The target is RNA-free ribonuclease P from Nitrosococcus oceani.

Target sequence: MERFILDTSVFTNPDTFNQFARDAVEATRIFLQLARRADAEFFIPGSVYEEFRLMKDLASLGGDFESVVKIRSPRRYSLTIPSEFLYELIHEVRHRIDRGLRIAEEHARMAAQPGTVADQGALITRLRERYRETLRRGIVDSREDIDVLLLAYELDGVLLSADEGLRKWADKVGVKIILPQHLRRVLENLTSCSRPQK

Starting binder sequence: MKSRLERLLEKSSGEEVKDYGKEELKKRKFVVFILDENGEVKLIEATYDEAEEILEKYPDKKVGVISRPNKNAEEEAKLYLKLGLLEDYFED

Predicted structure:
Amino acid sequence: MERFILDTSVFTNPDTFNQFARDAVEATRIFLQLARRADAEFFIPGSVYEEFRLMKDLASLGGDFESVVKIRSPRRYSLTIPSEFLYELIHEVRHRIDRGLRIAEEHARMAAQPGTVADQGALITRLRERYRETLRRGIVDSREDIDVLLLAYELDGVLLSADEGLRKWADKVGVKIILPQHLRRVLENLTSCSRPQK
Amino acid sequence: MKSRLERLLEKSSGEEVKDYGKEELKKRKFVVFILDENGEVKLIEATYDEAEEILEKYPDKKVGVISRPNKNAEEEAKLYLKLGLLEDYFED
Repeated sequence: MERFILDTSVFTNPDTFNQFARDAVEATRIFLQLARRADAEFFIPGSVYEEFRLMKDLASLGGDFESVVKIRSPRRYSLTIPSEFLYELIHEVRHRIDRGLRIAEEHARMAAQPGTVADQGALITRLRERYRETLRRGIVDSREDIDVLLLAYELDGVLLSADEGLRKWADKVGVKIILPQHLRRVLENLTSCSRPQK
Repeated sequence: MKSRLERLLEKSSGEEVKDYGKEELKKRKFVVFILDENGEVKLIEATYDEAEEILEKYPDKKVGVISRPNKNAEEEAKLYLKLGLLEDYFED
């Protein structure tokens, strides 16, 4: 029995949910109908489910959602992963530290230039935005992304993600990947019953 | 200039081949899948060099390639075949 790990983009990104319906709520409803009948299990990390619950138009489906999709976070204390994951994480962190320094140097030079010193507030805001873009993305800074990846690894499951960064990490640690735009076809293939033989 | 194998691998992985490194590719196992005249898919386990030979041998066949660094590519190819997804990885 295949195990699928979901993130919120399956339900919130039109590029993904349009395979089910044009409206996000109706698309989610159709997903749940197909998933309930599929010979598969569906999982979502607790951190991702909390994000889903904050979406007002989707929150009304909570009871039906929980009857189909299992809420489960990875077992962080007992899970083992390839050491390559650690080396790649360190490499990414070092790259971001270097980039962050360059952003700080750029803004320090801007602050020293004639005609720019007068508005420290705007310069600090710009610095913070650039710094966030560099340091506050992906599994280095996203609990949701690392939970999805590690849960898929723990369950020997299939990750449903179109995020290039997360897909690269899944490939490095050996997590199976399916693009979310295929999800409806996958569900229909898993609910395709042989007609009963006489 | 990218070889046929490199283009097919990029299609199935979503990454450029240069991200893998040539030395690592030579150590990996590949699954070549070939659509035959009957509409059936054949899965062939291959080394890098064997995959290149297979692709050169069948220039006019519909083919695809899957390889993963930390998983048996045969398991993933069989899953994709079961789920009806393998068609998306065949060469145009």

All structures, and all judgments of whether a mutation strengthens, weakens or preserves binding, are computed rather than measured.

Design 1 mutates binder Gly84 to His and is flagged for a possible loss of affinity. Gly84 links helices 4 and 5 and only grazes target Arg185 and Asn189. With histidine there, no reliable complex is predicted. The turn may need glycine's small size or backbone freedom. The starting binder remains the parent, meaning the best design so far, on which the next is built.

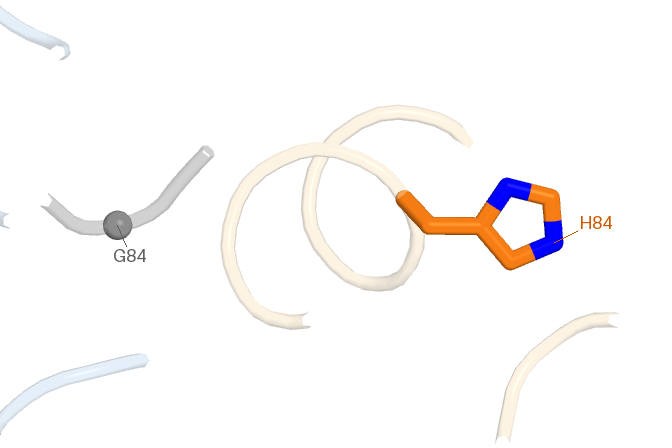
Binder Gly84 to His, with the old residue gray and the new one orange; target residues, blue in close-ups, are too distant to appear here. Here and below, any dashes link polar atoms that lie close in one sampled model; the text counts only contacts that most of the models share.

Design 2 combines Val65 to Leu with Asn70 to Phe, and where both are made, predicted affinity is preserved. Position 65, in strand 3, has no lasting contact with the target as either residue. In the following loop, Asn70 hydrogen-bonds to the backbone of target Lys172, whereas Phe70 rests against target Pro82, Glu84, Lys172 and Val173. The added packing may only offset the lost bond, although the mutations are not separated. Neither is kept.

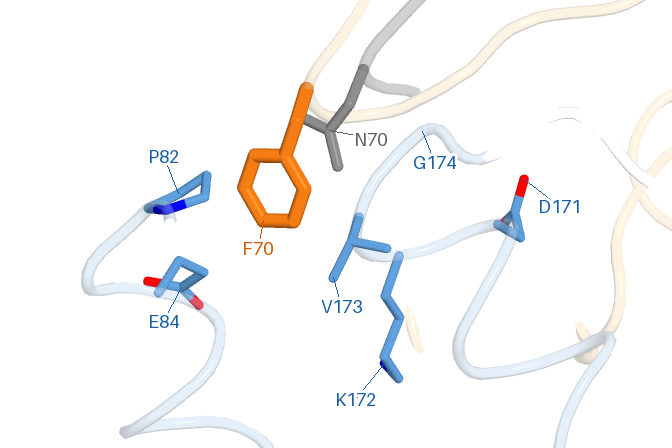
Binder Asn70 to Phe, with target Pro82, Glu84 and Asp171 through Gly174.

Design 3 changes Ser67 to Pro, and modelled binding moves neither up nor down appreciably. Neither residue engages the target steadily from this strand 3 site. The binder shifts, however, losing the salt bridges from its Arg68 and Lys71 to target Asp171 and Asp156, respectively. The contacts do not explain why this costs so little. The parent is unchanged.

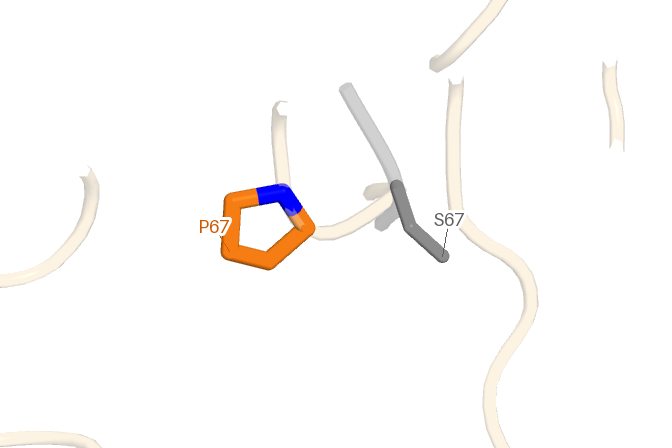
Binder Ser67 to Pro, with no target residue near enough to draw.

Design 4, Leu79 to Trp, registers as possibly neutral for predicted affinity. Leu79, in helix 4, lies against target Glu2 and Lys176. The larger indole keeps these contacts, reaches target Val158 and Ile178, and hydrogen-bonds to Glu2. Meanwhile the binder repositions, and its Lys71 trades target Asp156 for Asp171 as a salt-bridge partner. The site appears to accept extra bulk without rewarding it, and Leu79 stays.

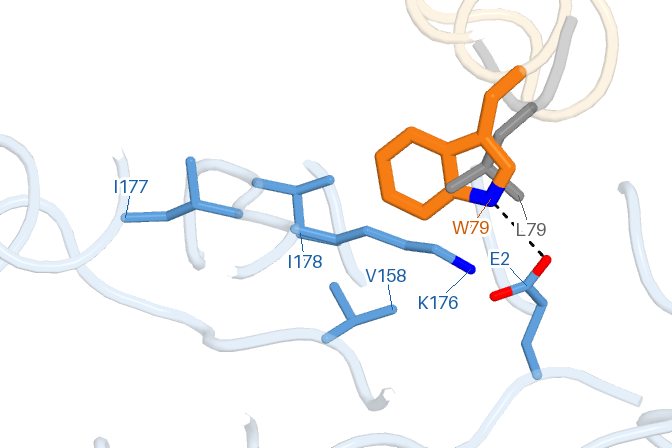
Binder Leu79 to Trp, with target Glu2, Val158 and Lys176 through Ile178.

In design 5, where Gly84 is mutated to Trp, predicted affinity slips. Glycine's light contact with target Arg185 and Asn189 gives way to a complex that cannot be placed with confidence. As with histidine, a bulky ring may be incompatible with the turn between the helices. The mutation is dropped.

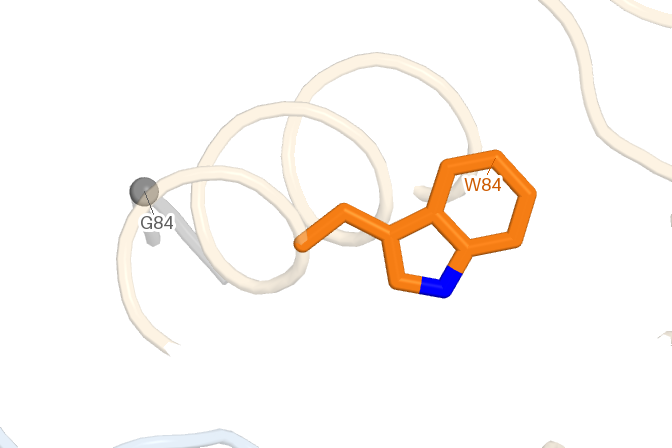
Binder Gly84 to Trp, with no target residue within drawing range.

Design 6 pairs Gly84 to Glu with Leu85 to Asn, and per the model, binding moves downward from the parent. Leu85, in helix 5, sits against target Ile178, His182 and Val186, a largely nonpolar patch that should suit an amide poorly. The mutant has no dependable binding mode. Either the lost leucine or the altered turn could be responsible, and neither mutation is retained.

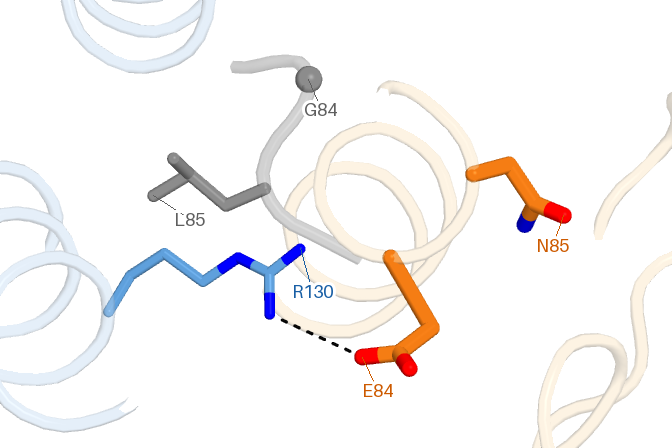
Binder Gly84 to Glu and Leu85 to Asn, with target Arg130.

Design 7 pairs Asn70 to Phe with Glu76 to Leu and is flagged for a possible gain in predicted affinity. In helix 4, Glu76 only brushes target Lys176 and Ile177, whereas Leu76 packs against Lys176, plausibly along the aliphatic part of the lysine. Phe70 gives up asparagine's hydrogen bond to the target Lys172 backbone and hardly meets that residue. The binder also shifts: its Arg28 gains a salt bridge to target Asp171, its Asn72 bonds to the backbone of target Gly174, and its Lys71 loses the bridge to target Asp156. The neutral result with Phe70 in design 2 hints at a role for Leu76, but neither mutation is tested alone. Both are carried forward in the new parent.

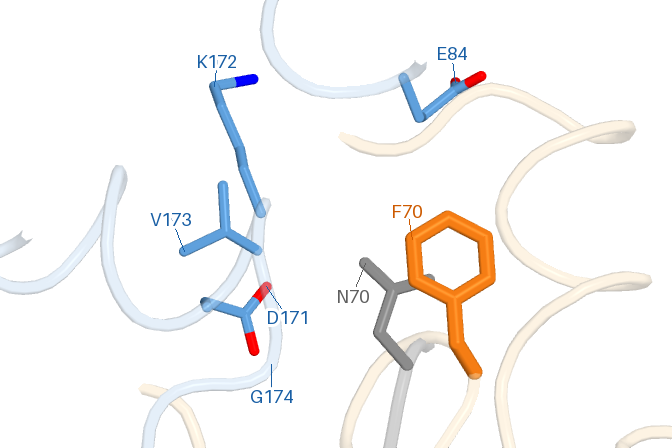
Binder Asn70 to Phe, with target Glu84 and Asp171 through Gly174.

In design 8, where Glu91 is changed to Asp, computed affinity holds about level. The position lies in the C-terminal tail, and neither acid contacts the target persistently. Elsewhere, binder Gly14 gains a backbone hydrogen bond to target Arg167, while binder Asp88 loses its hold on target His182, with no evident net effect. Glu91 is retained.

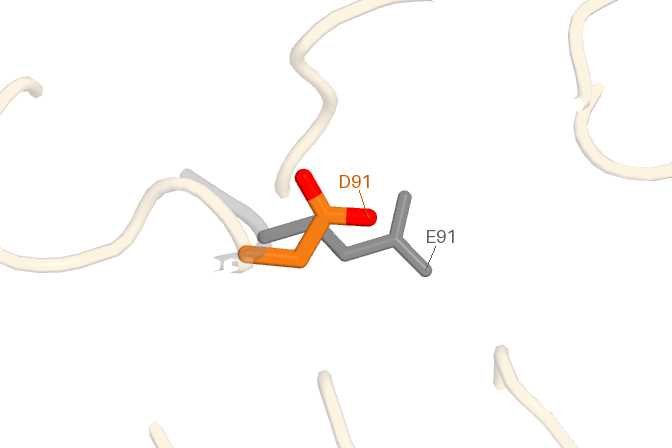
Binder Glu91 to Asp, with no target residue close enough to show.

Design 9 introduces Glu15 to Asp and Leu83 to Tyr, and modelled binding falls below that of the parent. The loop residue Glu15 lies against target Lys168, near the like-charged Asp171. Leu83, in helix 4, nestles against target Val186 and Leu190, and its backbone bonds to target Asn189. No trustworthy arrangement emerges for the mutant. Tyrosine may be too large or polar for that patch, but the shorter acid could also contribute. Both mutations are discarded.

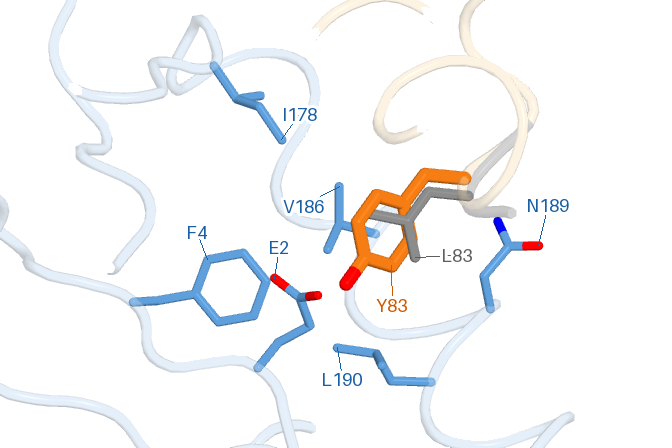
Binder Leu83 to Tyr, with target Glu2, Phe4, Ile178, Val186, Asn189 and Leu190.

For design 10, Arg68 to His, the prediction flags a possible loss of affinity. From strand 3, Arg68 both leans on target Asp171 and forms a salt bridge with it. Histidine is shorter and mostly uncharged, so it probably cannot reproduce this pairing, and the binder's placement becomes uncertain. Arg68 stays.

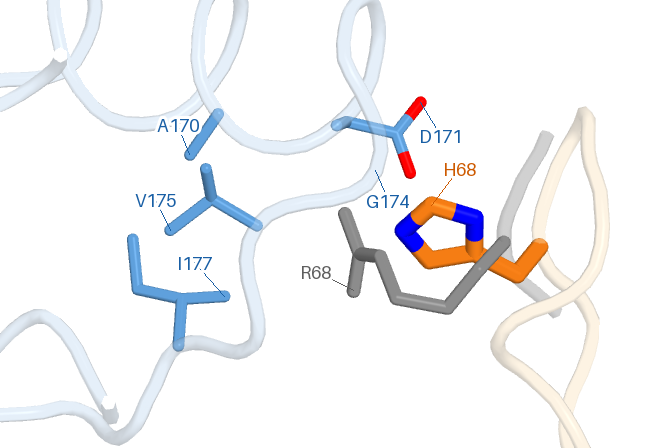
Binder Arg68 to His, with target Ala170, Asp171, Gly174, Val175 and Ile177.

In design 11, where Gly84 is mutated to Thr, predicted affinity drops sharply. No convincing complex is found, and glycine's marginal contacts with target Arg185 and Asn189 seem too slight to explain the loss. Because even a modest side chain fares badly, the likelier requirement is a backbone conformation that glycine adopts easily and a β-branched residue resists. The parent stands.

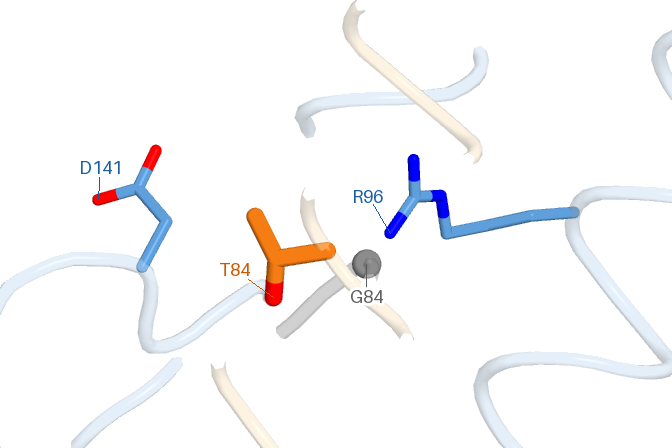
Binder Gly84 to Thr, with target Arg96 and Asp141.

Design 12 combines Arg68 to Tyr with Tyr80 to Leu, and per the model, binding moves far downward. In the parent, Tyr80 of helix 4 hydrogen-bonds to the backbone of target Ile177 and contacts target Ile178. A leucine side chain cannot make that bond, and tyrosine at position 68 lacks the charge to pair with target Asp171. Either loss may explain why the complex is no longer well defined. Neither mutation is kept.

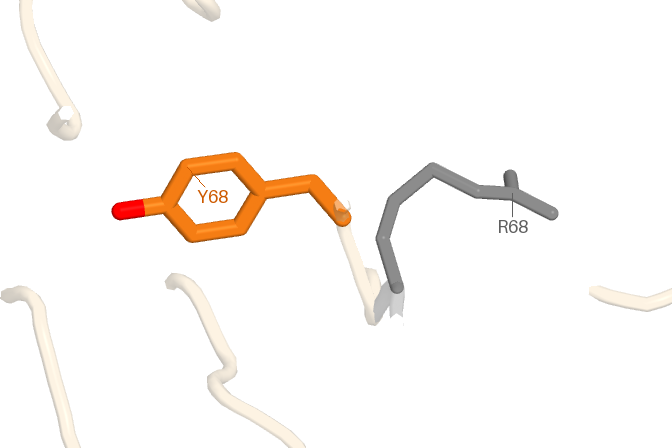
Binder Arg68 to Tyr, with no target residue near enough to appear.

Design 13, Tyr80 to Ile with Leu83 to Val, is flagged for a large predicted loss of affinity. Isoleucine offers no side-chain donor for the target Ile177 backbone, and valine has less reach toward target Val186 and Leu190. Both are also β-branched, which could weaken helix 4. The mutant cannot be positioned reliably, and the share due to each change is unknown. The parent is retained.

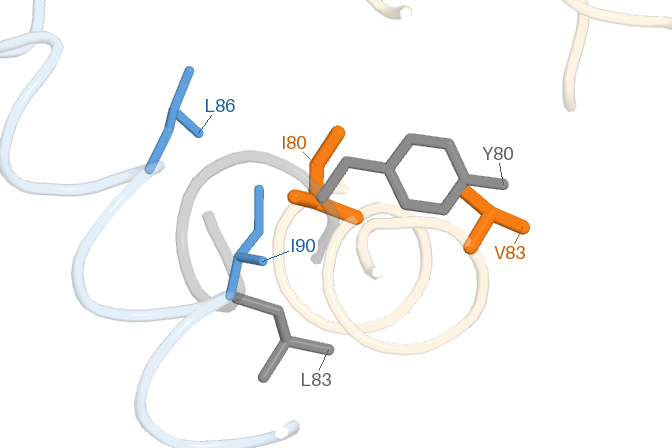
Binder Tyr80 to Ile and Leu83 to Val, with target Leu86 and Ile90.

In design 14, where Tyr80 is changed to Trp, expected affinity is preserved. Tryptophan keeps the hydrogen bond to the target Ile177 backbone, although packing against target Ile178 is lost. Alongside designs 12 and 13, this suggests that the position suits an aromatic hydrogen-bond donor. With no clear gain, Tyr80 stays.

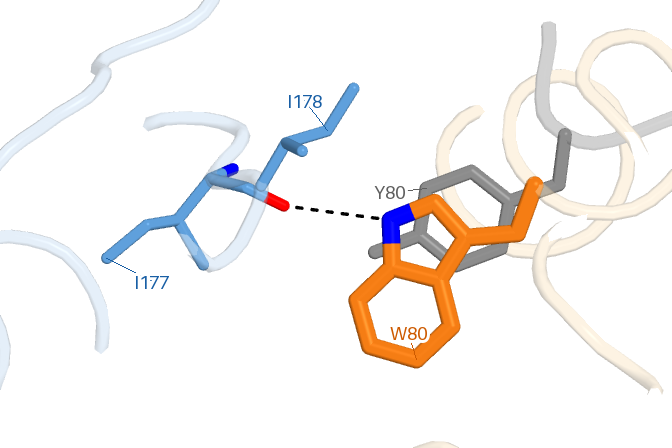
Binder Tyr80 to Trp, with target Ile177 and Ile178.

Design 15 mutates Pro69 to Ala, and modelled binding rises far above that of the parent. Pro69, in the loop after strand 3, rests against target Asp171 and Gly174. Ala69 still touches Asp171 and now also hydrogen-bonds to it through the binder backbone. Proline has no amide hydrogen and restricts the chain, so alanine plausibly supplies a missing donor and lets the loop settle. Binder Leu79 also gains contact with target Val158. This design becomes the parent.

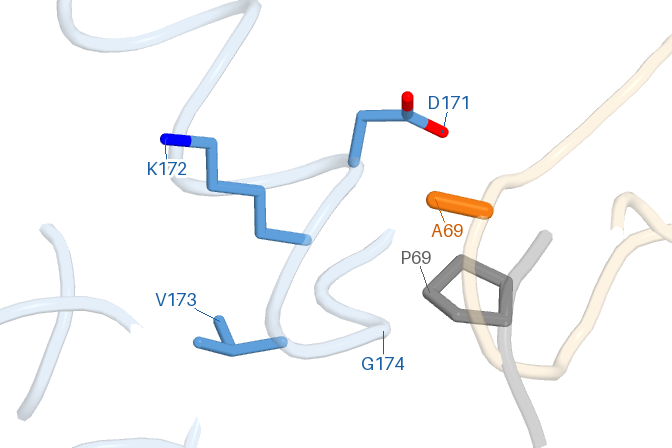
Binder Pro69 to Ala, with target Asp171 through Gly174.

Design 16, Phe70 to Tyr, is flagged for a possible slight gain in predicted affinity. Either ring packs against target Val173 from this loop position, and no new bond is seen for the hydroxyl, so the contacts do not account for the difference. The mutation is kept.

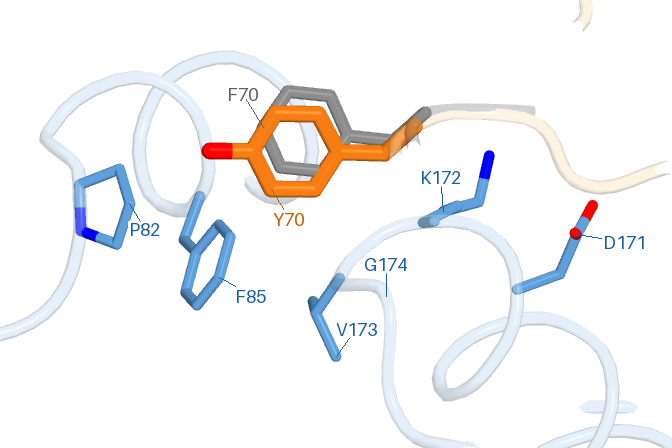
Binder Phe70 to Tyr, with target Pro82, Phe85 and Asp171 through Gly174.

Design 16 is the best overall. Relative to the start, it carries Pro69 to Ala, Asn70 to Tyr and Glu76 to Leu, and it is predicted to bind far better, with a confidently modelled interface.

Final binder sequence: MKSRLERLLEKSSGEEVKDYGKEELKKRKFVVFILDENGEVKLIEATYDEAEEILEKYPDKKVGVISRAYKNAEELAKLYLKLGLLEDYFED

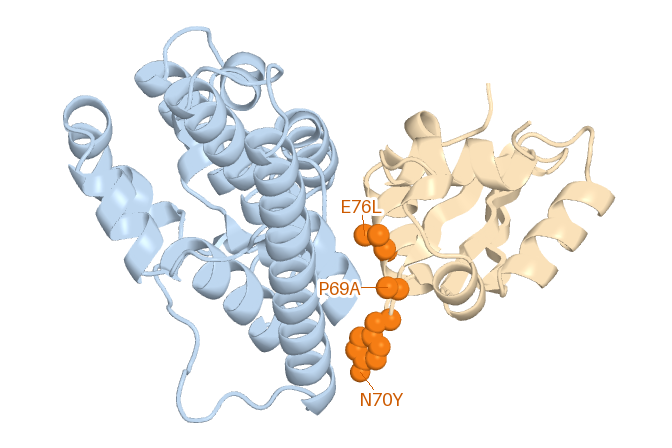
The final complex, with the target pale blue, the binder pale orange and side chains that differ from the start as orange spheres.

The predictions favor a binder that combines polar contacts around target Asp171 with hydrophobic packing farther along the target chain. Binder Arg68 and Arg28 form salt bridges with Asp171, and Arg68 also bonds to the backbone of target Ala170 and Val175, a role suited to a long, positively charged side chain. Binder position 69 does much better with alanine than proline, apparently because its backbone can then bond to Asp171. Tyrosine is slightly preferred to phenylalanine at position 70, against target Val173, and Leu76 covers target Lys176, although its separate contribution is untested.

In binder helices 4 and 5, the predictions favor an aromatic donor, tyrosine or tryptophan, at position 80 for the target Ile177 backbone. Leucines at 83 and 85 fit the surface formed by target Ile178, His182, Val186 and Leu190, with glycine between them. The changes to avoid are replacing Gly84, removing the charge at 68 and restoring proline at 69. On the weaker evidence of paired mutations, aliphatic residues at 80, tyrosine or valine at 83 and asparagine at 85 are also disfavored. Extra contacts alone, as with Trp79, do not ensure better predicted binding.